# Editing a minibinder against a Nocardia DUF222 protein

The target is a DUF222 domain-containing protein from Nocardia jejuensis.

Target sequence: MSTTAGAALAAAVDALLCTTLSELPEASIVEMMREIETSERRLAVMWNRLIVQVEERSMPQHAGVRSAVRFLEDTLRISHIEAFSRFKAAQQLGTWHEVSGRELPPLLPHTAKAQEAGEISRDHARMIGKIYTRLPHGVSPELKAEAEQLMAEHSR

Starting binder sequence: MDEEEKKEKKRDKALKQIFWLVVTSIVAIKDGDEELFDKMIDQMREVEKKTGDEDLKEFVERIIESLERRWEEAKRRRRRR

Structure prediction before any mutation:
Amino acid sequence: MSTTAGAALAAAVDALLCTTLSELPEASIVEMMREIETSERRLAVMWNRLIVQVEERSMPQHAGVRSAVRFLEDTLRISHIEAFSRFKAAQQLGTWHEVSGRELPPLLPHTAKAQEAGEISRDHARMIGKIYTRLPHGVSPELKAEAEQLMAEHSR
Amino acid sequence: MDEEEKKEKKRDKALKQIFWLVVTSIVAIKDGDEELFDKMIDQMREVEKKTGDEDLKEFVERIIESLERRWEEAKRRRRRR
Repeated sequence: MSTTAGAALAAAVDALLCTTLSELPEASIVEMMREIETSERRLAVMWNRLIVQVEERSMPQHAGVRSAVRFLEDTLRISHIEAFSRFKAAQQLGTWHEVSGRELPPLLPHTAKAQEAGEISRDHARMIGKIYTRLPHGVSPELKAEAEQLMAEHSR
Repeated sequence: MDEEEKKEKKRDKALKQIFWLVVTSIVAIKDGDEELFDKMIDQMREVEKKTGDEDLKEFVERIIESLERRWEEAKRRRRRR
């Protein structure tokens, strides 16, 4: 049974699918494209949060599978590559928790904030994430944070 | 090595280069080192020009725009002081 928020999302998608596009002015087509893109970018944040729950609650183990990536593949019927990509994004951009239950800031806080605002695509967030996977040790934490903030900025 | 793996490895190398150009540019901004800043921007534009990867090109363009904006802001702050 779907959640209340999930049912609302499904209803919004149904309304979009019922729209007769050929009757819309060109400006409405562009606006709809922009609104959908922004929403898709913001939904990436929910994927990160859901995957944090999957991992922190040991849901794969409870379902008898080897890993969160395998759990995502099986549950969503998506490719290994896509499941792995979503899991890596959650590792870097999700809000994880200490044993105490305190929230830990995302490893890439500026990128995560841009996702929540719908300002950065999944591909751009992934590129930032790849850079930060293999950073050398000679760069100060402050400079690393400044570089991330700059790379995550939405240009006008 | 298949075509997908070759393309990904090439992108990873370019992203590592971009990181160092960004970090060095930030330092140049803090130091007011215009020659170093201009040189770093030129090197980013060379990466952009040589790549056949349109996603990487767009990523680099956004970075350059952000760096140039920060350079101009820092320059204005120095004049007010």

All structures and binding outcomes here are computed predictions, not laboratory measurements.

## The contact faces of helices 1 and 3

Problem: What does V23S do in the binder's helix 1?

Solution: The predicted effect is strongly negative. V23 rests against target L143, whereas the serine variant cannot be placed reliably on the target. A small polar side chain is probably a poor partner for that leucine.

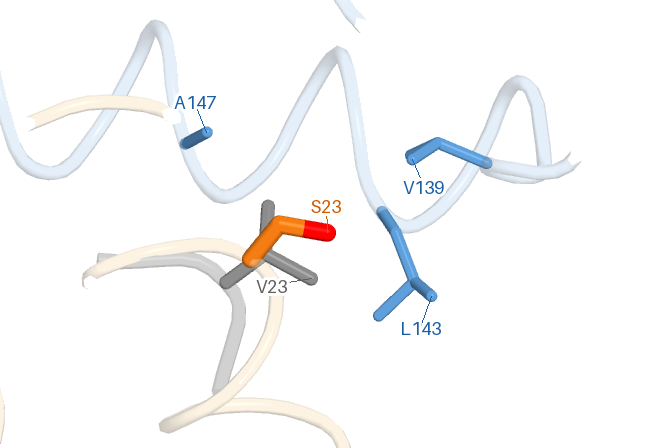
V23S, with the old side chain in gray, the new one in orange, and target V139, L143 and A147 in blue. Each close-up shows one of several predicted models, with close polar atoms joined by dashes; only those that persist from model to model count as bonds in the text.

Problem: How does F19Y/F59L, with edits in helices 1 and 3, fare?

Solution: It has a large negative predicted effect. Binder position 19 keeps target L135 and V139 but trades I131 for P136. Position 59 keeps target H124, M127 and I128 and also loses I131. Either edit could do harm by leaving that isoleucine less covered.

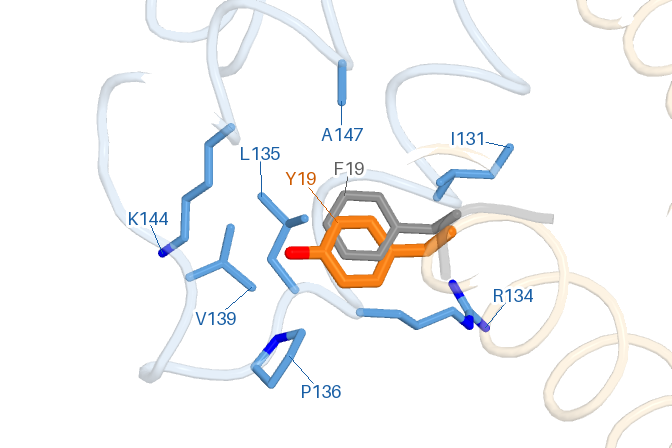
F19Y among target I131, L135, P136 and V139.

Problem: What happens with the charge-preserving pair D12E/R70K?

Solution: The prediction is sharply negative. In the parent sequence, D12 forms salt bridges with target K130 and R134, while R70 in helix 3 lies against target L150 and pairs with E153. The variant's placement is too uncertain to show what becomes of these contacts.

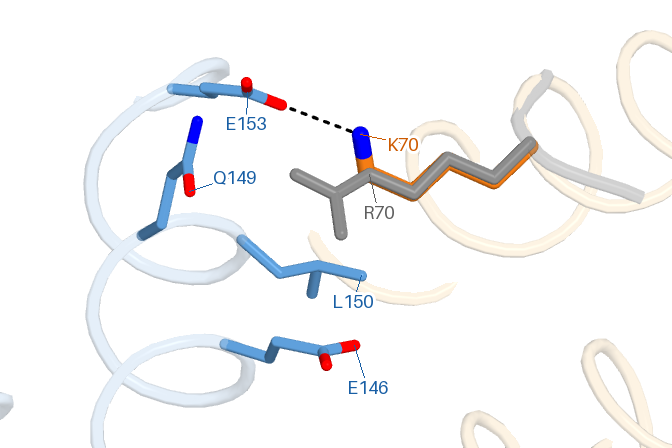
R70K near target L150 and E153.

Problem: What does F19Y do alone?

Solution: Its predicted effect is negative. The ring still meets target I131 and L135, but touches P136 in place of V139. Tyrosine adds only a hydroxyl group, which may be awkward to accommodate in this nonpolar patch.

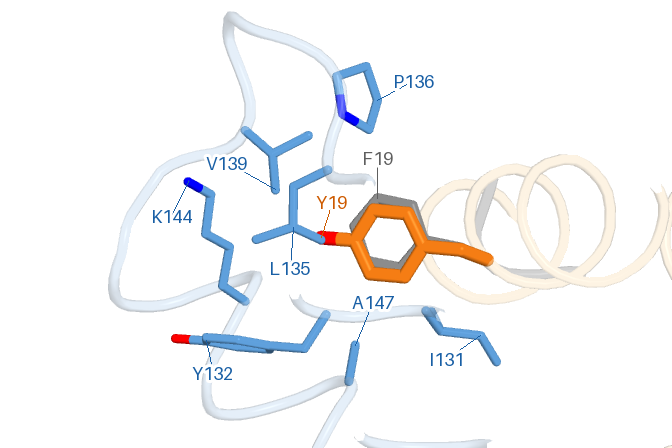
F19Y beside target I131, L135, P136 and V139.

Problem: How does the interface respond to L15F, a turn earlier in helix 1?

Solution: The predicted effect is negative. Phenylalanine retains leucine's contacts with target M127, K130 and I131 and adds R134. Over in helix 3, however, binder E65 and S66 lose their hydrogen bonds to target S155 and E153. The bulkier ring may alter how the binder sits.

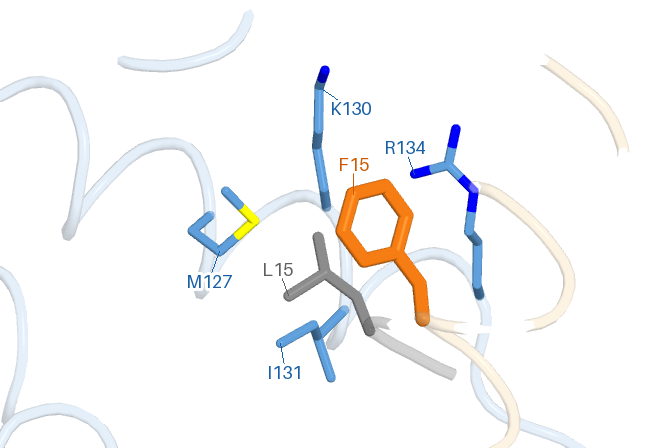
L15F with target M127, K130, I131 and R134.

## Along helix 3 and the middle of helix 1

Problem: What follows from E58Q/S66D in helix 3?

Solution: A strongly negative effect is predicted, with no dependable bound arrangement. Binder E58 has no consistent target partner, while S66 touches target L150 and hydrogen bonds to E153. Aspartate could repel that glutamate, although neither edit is tested alone.

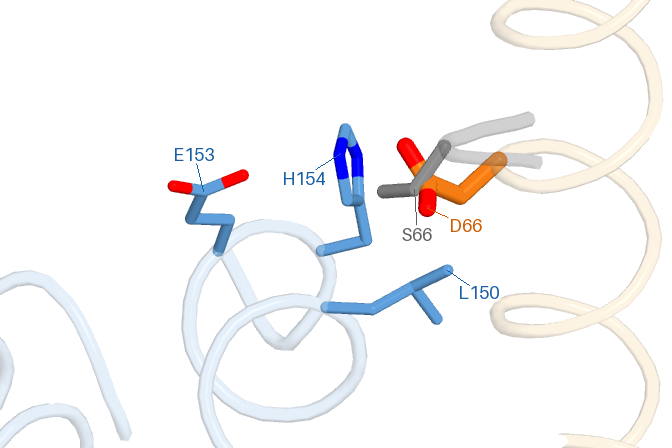
S66D beside target L150, E153 and H154.

Problem: What does R70K do by itself?

Solution: The predicted effect is large and negative. Lysine preserves the salt bridge to target E153 but loses the packing against L150, and binder S66 loses its hydrogen bond to target E153. Arginine seems to contribute reach and a broad packing surface as well as charge.

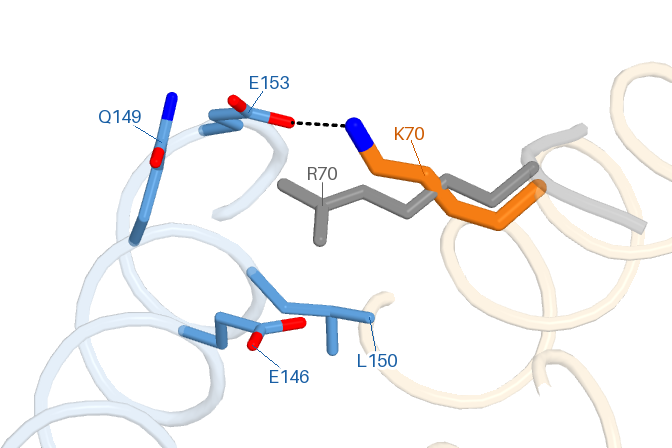
R70K with target E146, Q149, L150 and E153.

Problem: How does L15E/F19V in helix 1 compare with the parent sequence?

Solution: The predicted effect is about neutral, and the edits are not kept. E15 gives up target M127 but still touches I131 and forms salt bridges with K130 and R134. V19 holds target I131 and L135, exchanging V139 for R134. The new charge pairs may offset lost hydrophobic packing.

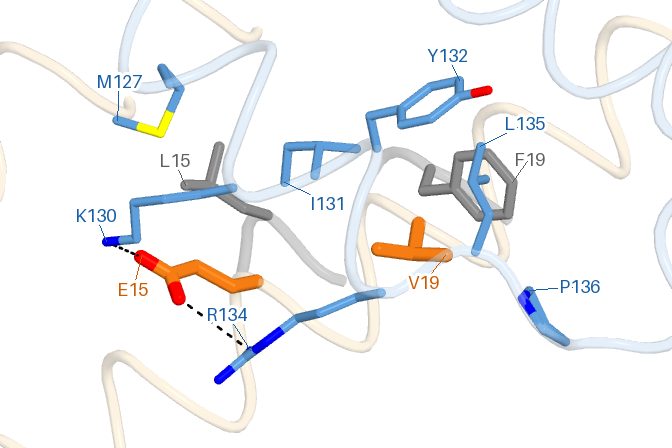
L15E/F19V among target K130, I131, R134 and L135.

Problem: What about F19Y/R70F, which edits both helices?

Solution: The prediction is strongly negative, and no reliable pose emerges. F19Y is already unfavorable alone, and phenylalanine cannot reproduce binder R70's salt bridge to target E153. Both edits may contribute.

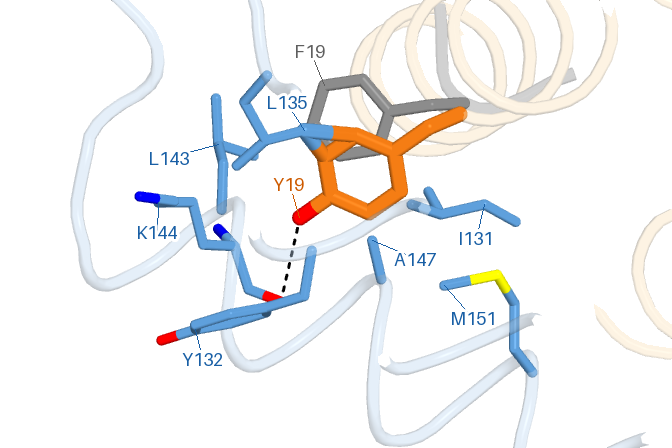
F19Y near target I131, Y132, L135 and A147.

## Facing target residues H124 to R134

Problem: What is the effect of D12E alone?

Solution: It is predicted to be strongly negative. Glutamate keeps aspartate's salt bridges to target K130 and R134 and even adds packing against R134. The contacts do not explain this result.

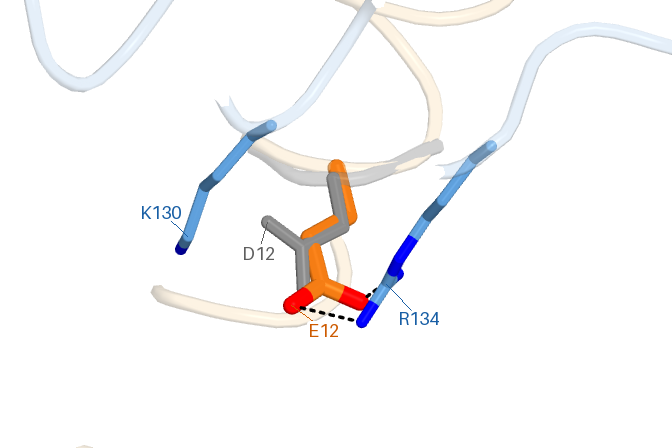
D12E opposite target K130 and R134.

Problem: How does E8D/D12Q, early in helix 1, fare?

Solution: This pair has a large negative predicted effect, leaving the binder's position unresolved. In the parent sequence, both acids pair with target K130, and D12 also pairs with target R134. Shortening one and neutralizing the other plausibly disrupts this network.

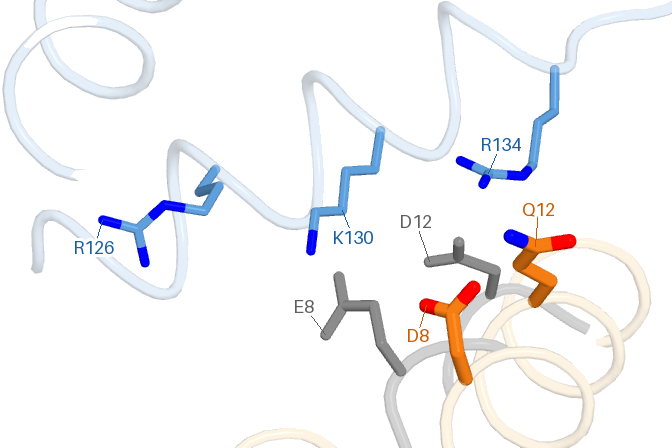
E8D/D12Q with target R126, K130 and R134.

Problem: What does F59L do on its own?

Solution: The predicted effect is strongly negative. From helix 3, F59 spans target H124, M127, I128 and I131, while leucine here reaches only M127. The broad aromatic ring appears to cover this surface better than a smaller, branched side chain.

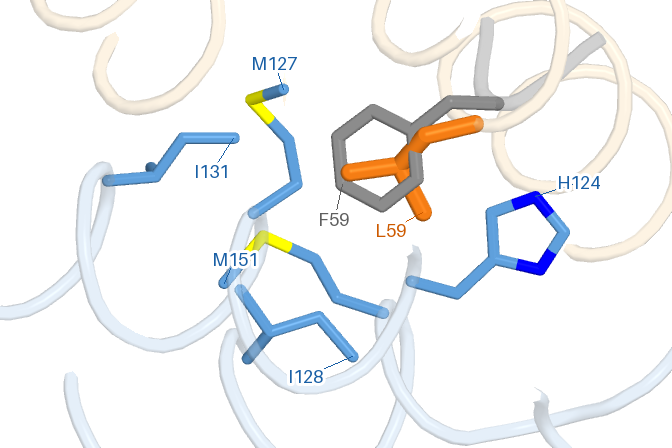
F59L against target H124, M127, I128 and I131.

## The rim near target L143 and S155

Problem: What comes of V27S/R69M, in helices 1 and 3?

Solution: The predicted effect is positive, and this variant becomes the parent sequence. V27 only grazes target L143, and S27 has no lasting contact. Binder position 69 exchanges a salt bridge with target E153 for packing against S155. Meanwhile, binder F19 gains target Y132 and A147, although binder S66 loses a hydrogen bond. A snugger fit around F19 may help, but neither edit can be credited separately.

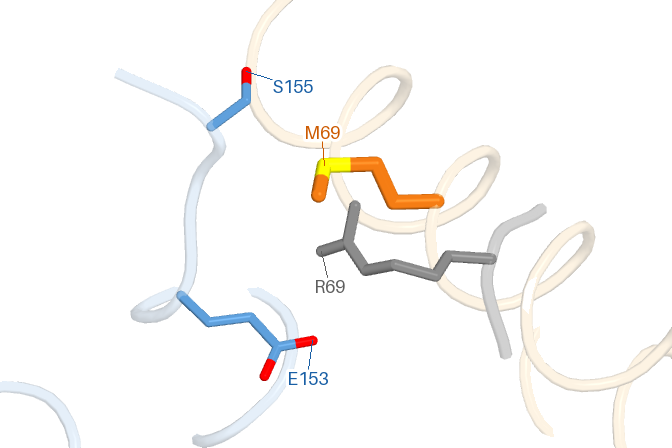
R69M beside target E153 and S155.

Problem: What does L67H/M69T do in helix 3?

Solution: A large negative effect is predicted. Histidine still meets target L150, as leucine does, while threonine reduces methionine's packing against target S155 to a light brush with S155 and R156. Binder F19 also loses target Y132 and A147. The greater polarity of H67 or the shorter reach of T69 could be responsible.

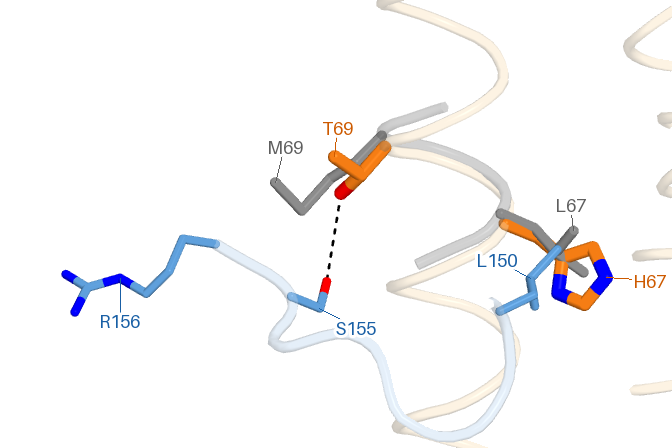
L67H/M69T near target L150, S155 and R156.

## Around target K130 and I131

Problem: How does R11Y in helix 1 change things?

Solution: Its predicted effect is positive, so it joins V27S/R69M in the parent sequence. R11 puts a positive charge near target K130, whereas tyrosine hydrogen bonds to that lysine. Replacing repulsion with a favorable polar contact likely explains the gain. Binder L15, F19 and V22 also pick up target R134, K144 and M151, respectively.

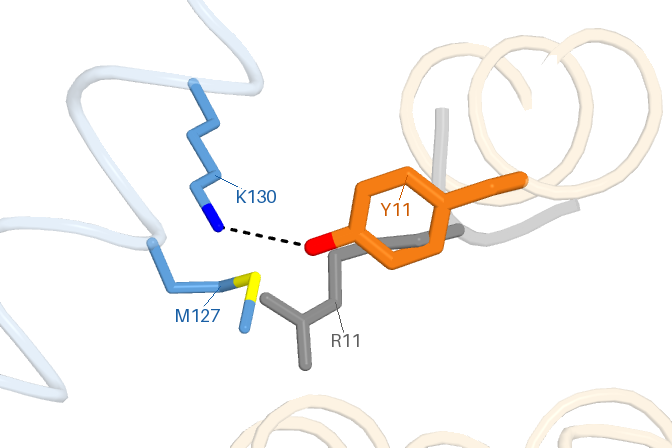
R11Y with target M127 and K130.

Problem: How does F19Y/I63V fare in this parent sequence?

Solution: The predicted effect is negative. Tyrosine keeps target I131, L135 and V139 but loses Y132, K144 and A147. In helix 3, I63 sits against target M151, while the shorter valine only skims L150 and M151. Looser packing at either site may account for the decline.

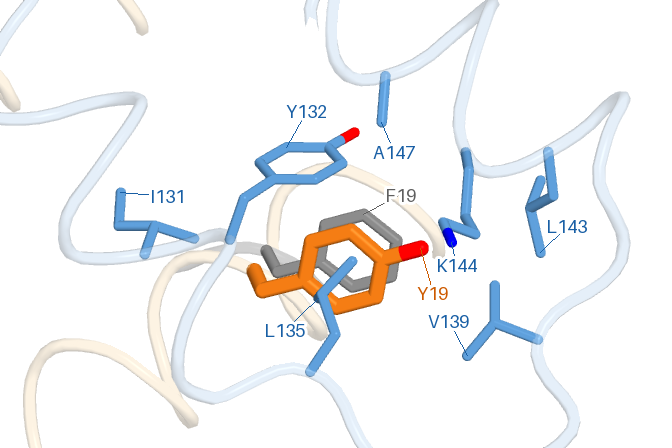
F19Y among target I131, Y132, L135, V139, K144 and A147.

Problem: What does D12E do with Y11 beside it?

Solution: The prediction is strongly negative. D12 packs and pairs with target R134, but E12 instead touches target M127 and pairs with K130, and the binder shifts. Y11 loses its hydrogen bond, and binder L15 leaves target K130 and R134 while gaining H124. The longer acid may favor a less suitable alignment, though it also fares poorly earlier with its salt bridges intact.

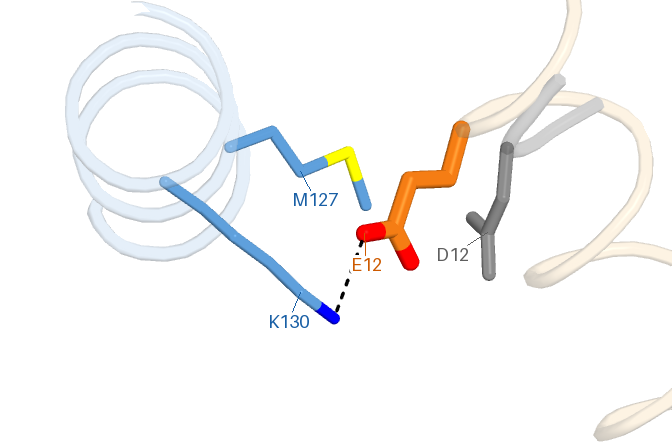
D12E near target M127 and K130, with the old binder overlaid on the new pose.

## The whole interface

The best design carries R11Y/V27S/R69M, with a strongly positive predicted effect relative to the start.

Final binder sequence: MDEEEKKEKKYDKALKQIFWLVVTSISAIKDGDEELFDKMIDQMREVEKKTGDEDLKEFVERIIESLEMRWEEAKRRRRRR

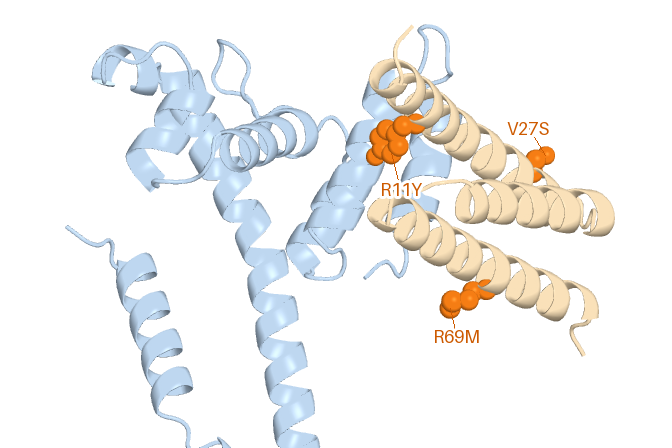
The final complex, with the target in pale blue, the binder in pale orange, and side chains that differ from the start as orange spheres.

The predictions favor a hydrophobic center built from binder helices 1 and 3. L15, F19 and F59 surround target I131, while V22, I26, I63 and L67 cover the area around target L150 and M151. Binder position 59 prefers phenylalanine to leucine, position 15 leucine to phenylalanine, and position 19 phenylalanine to tyrosine. A ring at 19 is not essential, since valine is tolerated together with E15. Position 23 prefers valine to serine in the starting design, although it makes no steady contact in the final one.

Around that center, the predictions favor specific polar partners: binder Y11 for target K130, a short acid at binder position 12 for target R134, and arginine at binder position 70 for target L150 and E153. S27 and M69 are favored as a pair. Avoid a positive charge beside target K130 and, on the weaker evidence of paired edits, an acid at binder position 66 or histidine at 67. Matching charge alone is not enough, as both D12E and R70K keep their charge and sharply weaken predicted binding.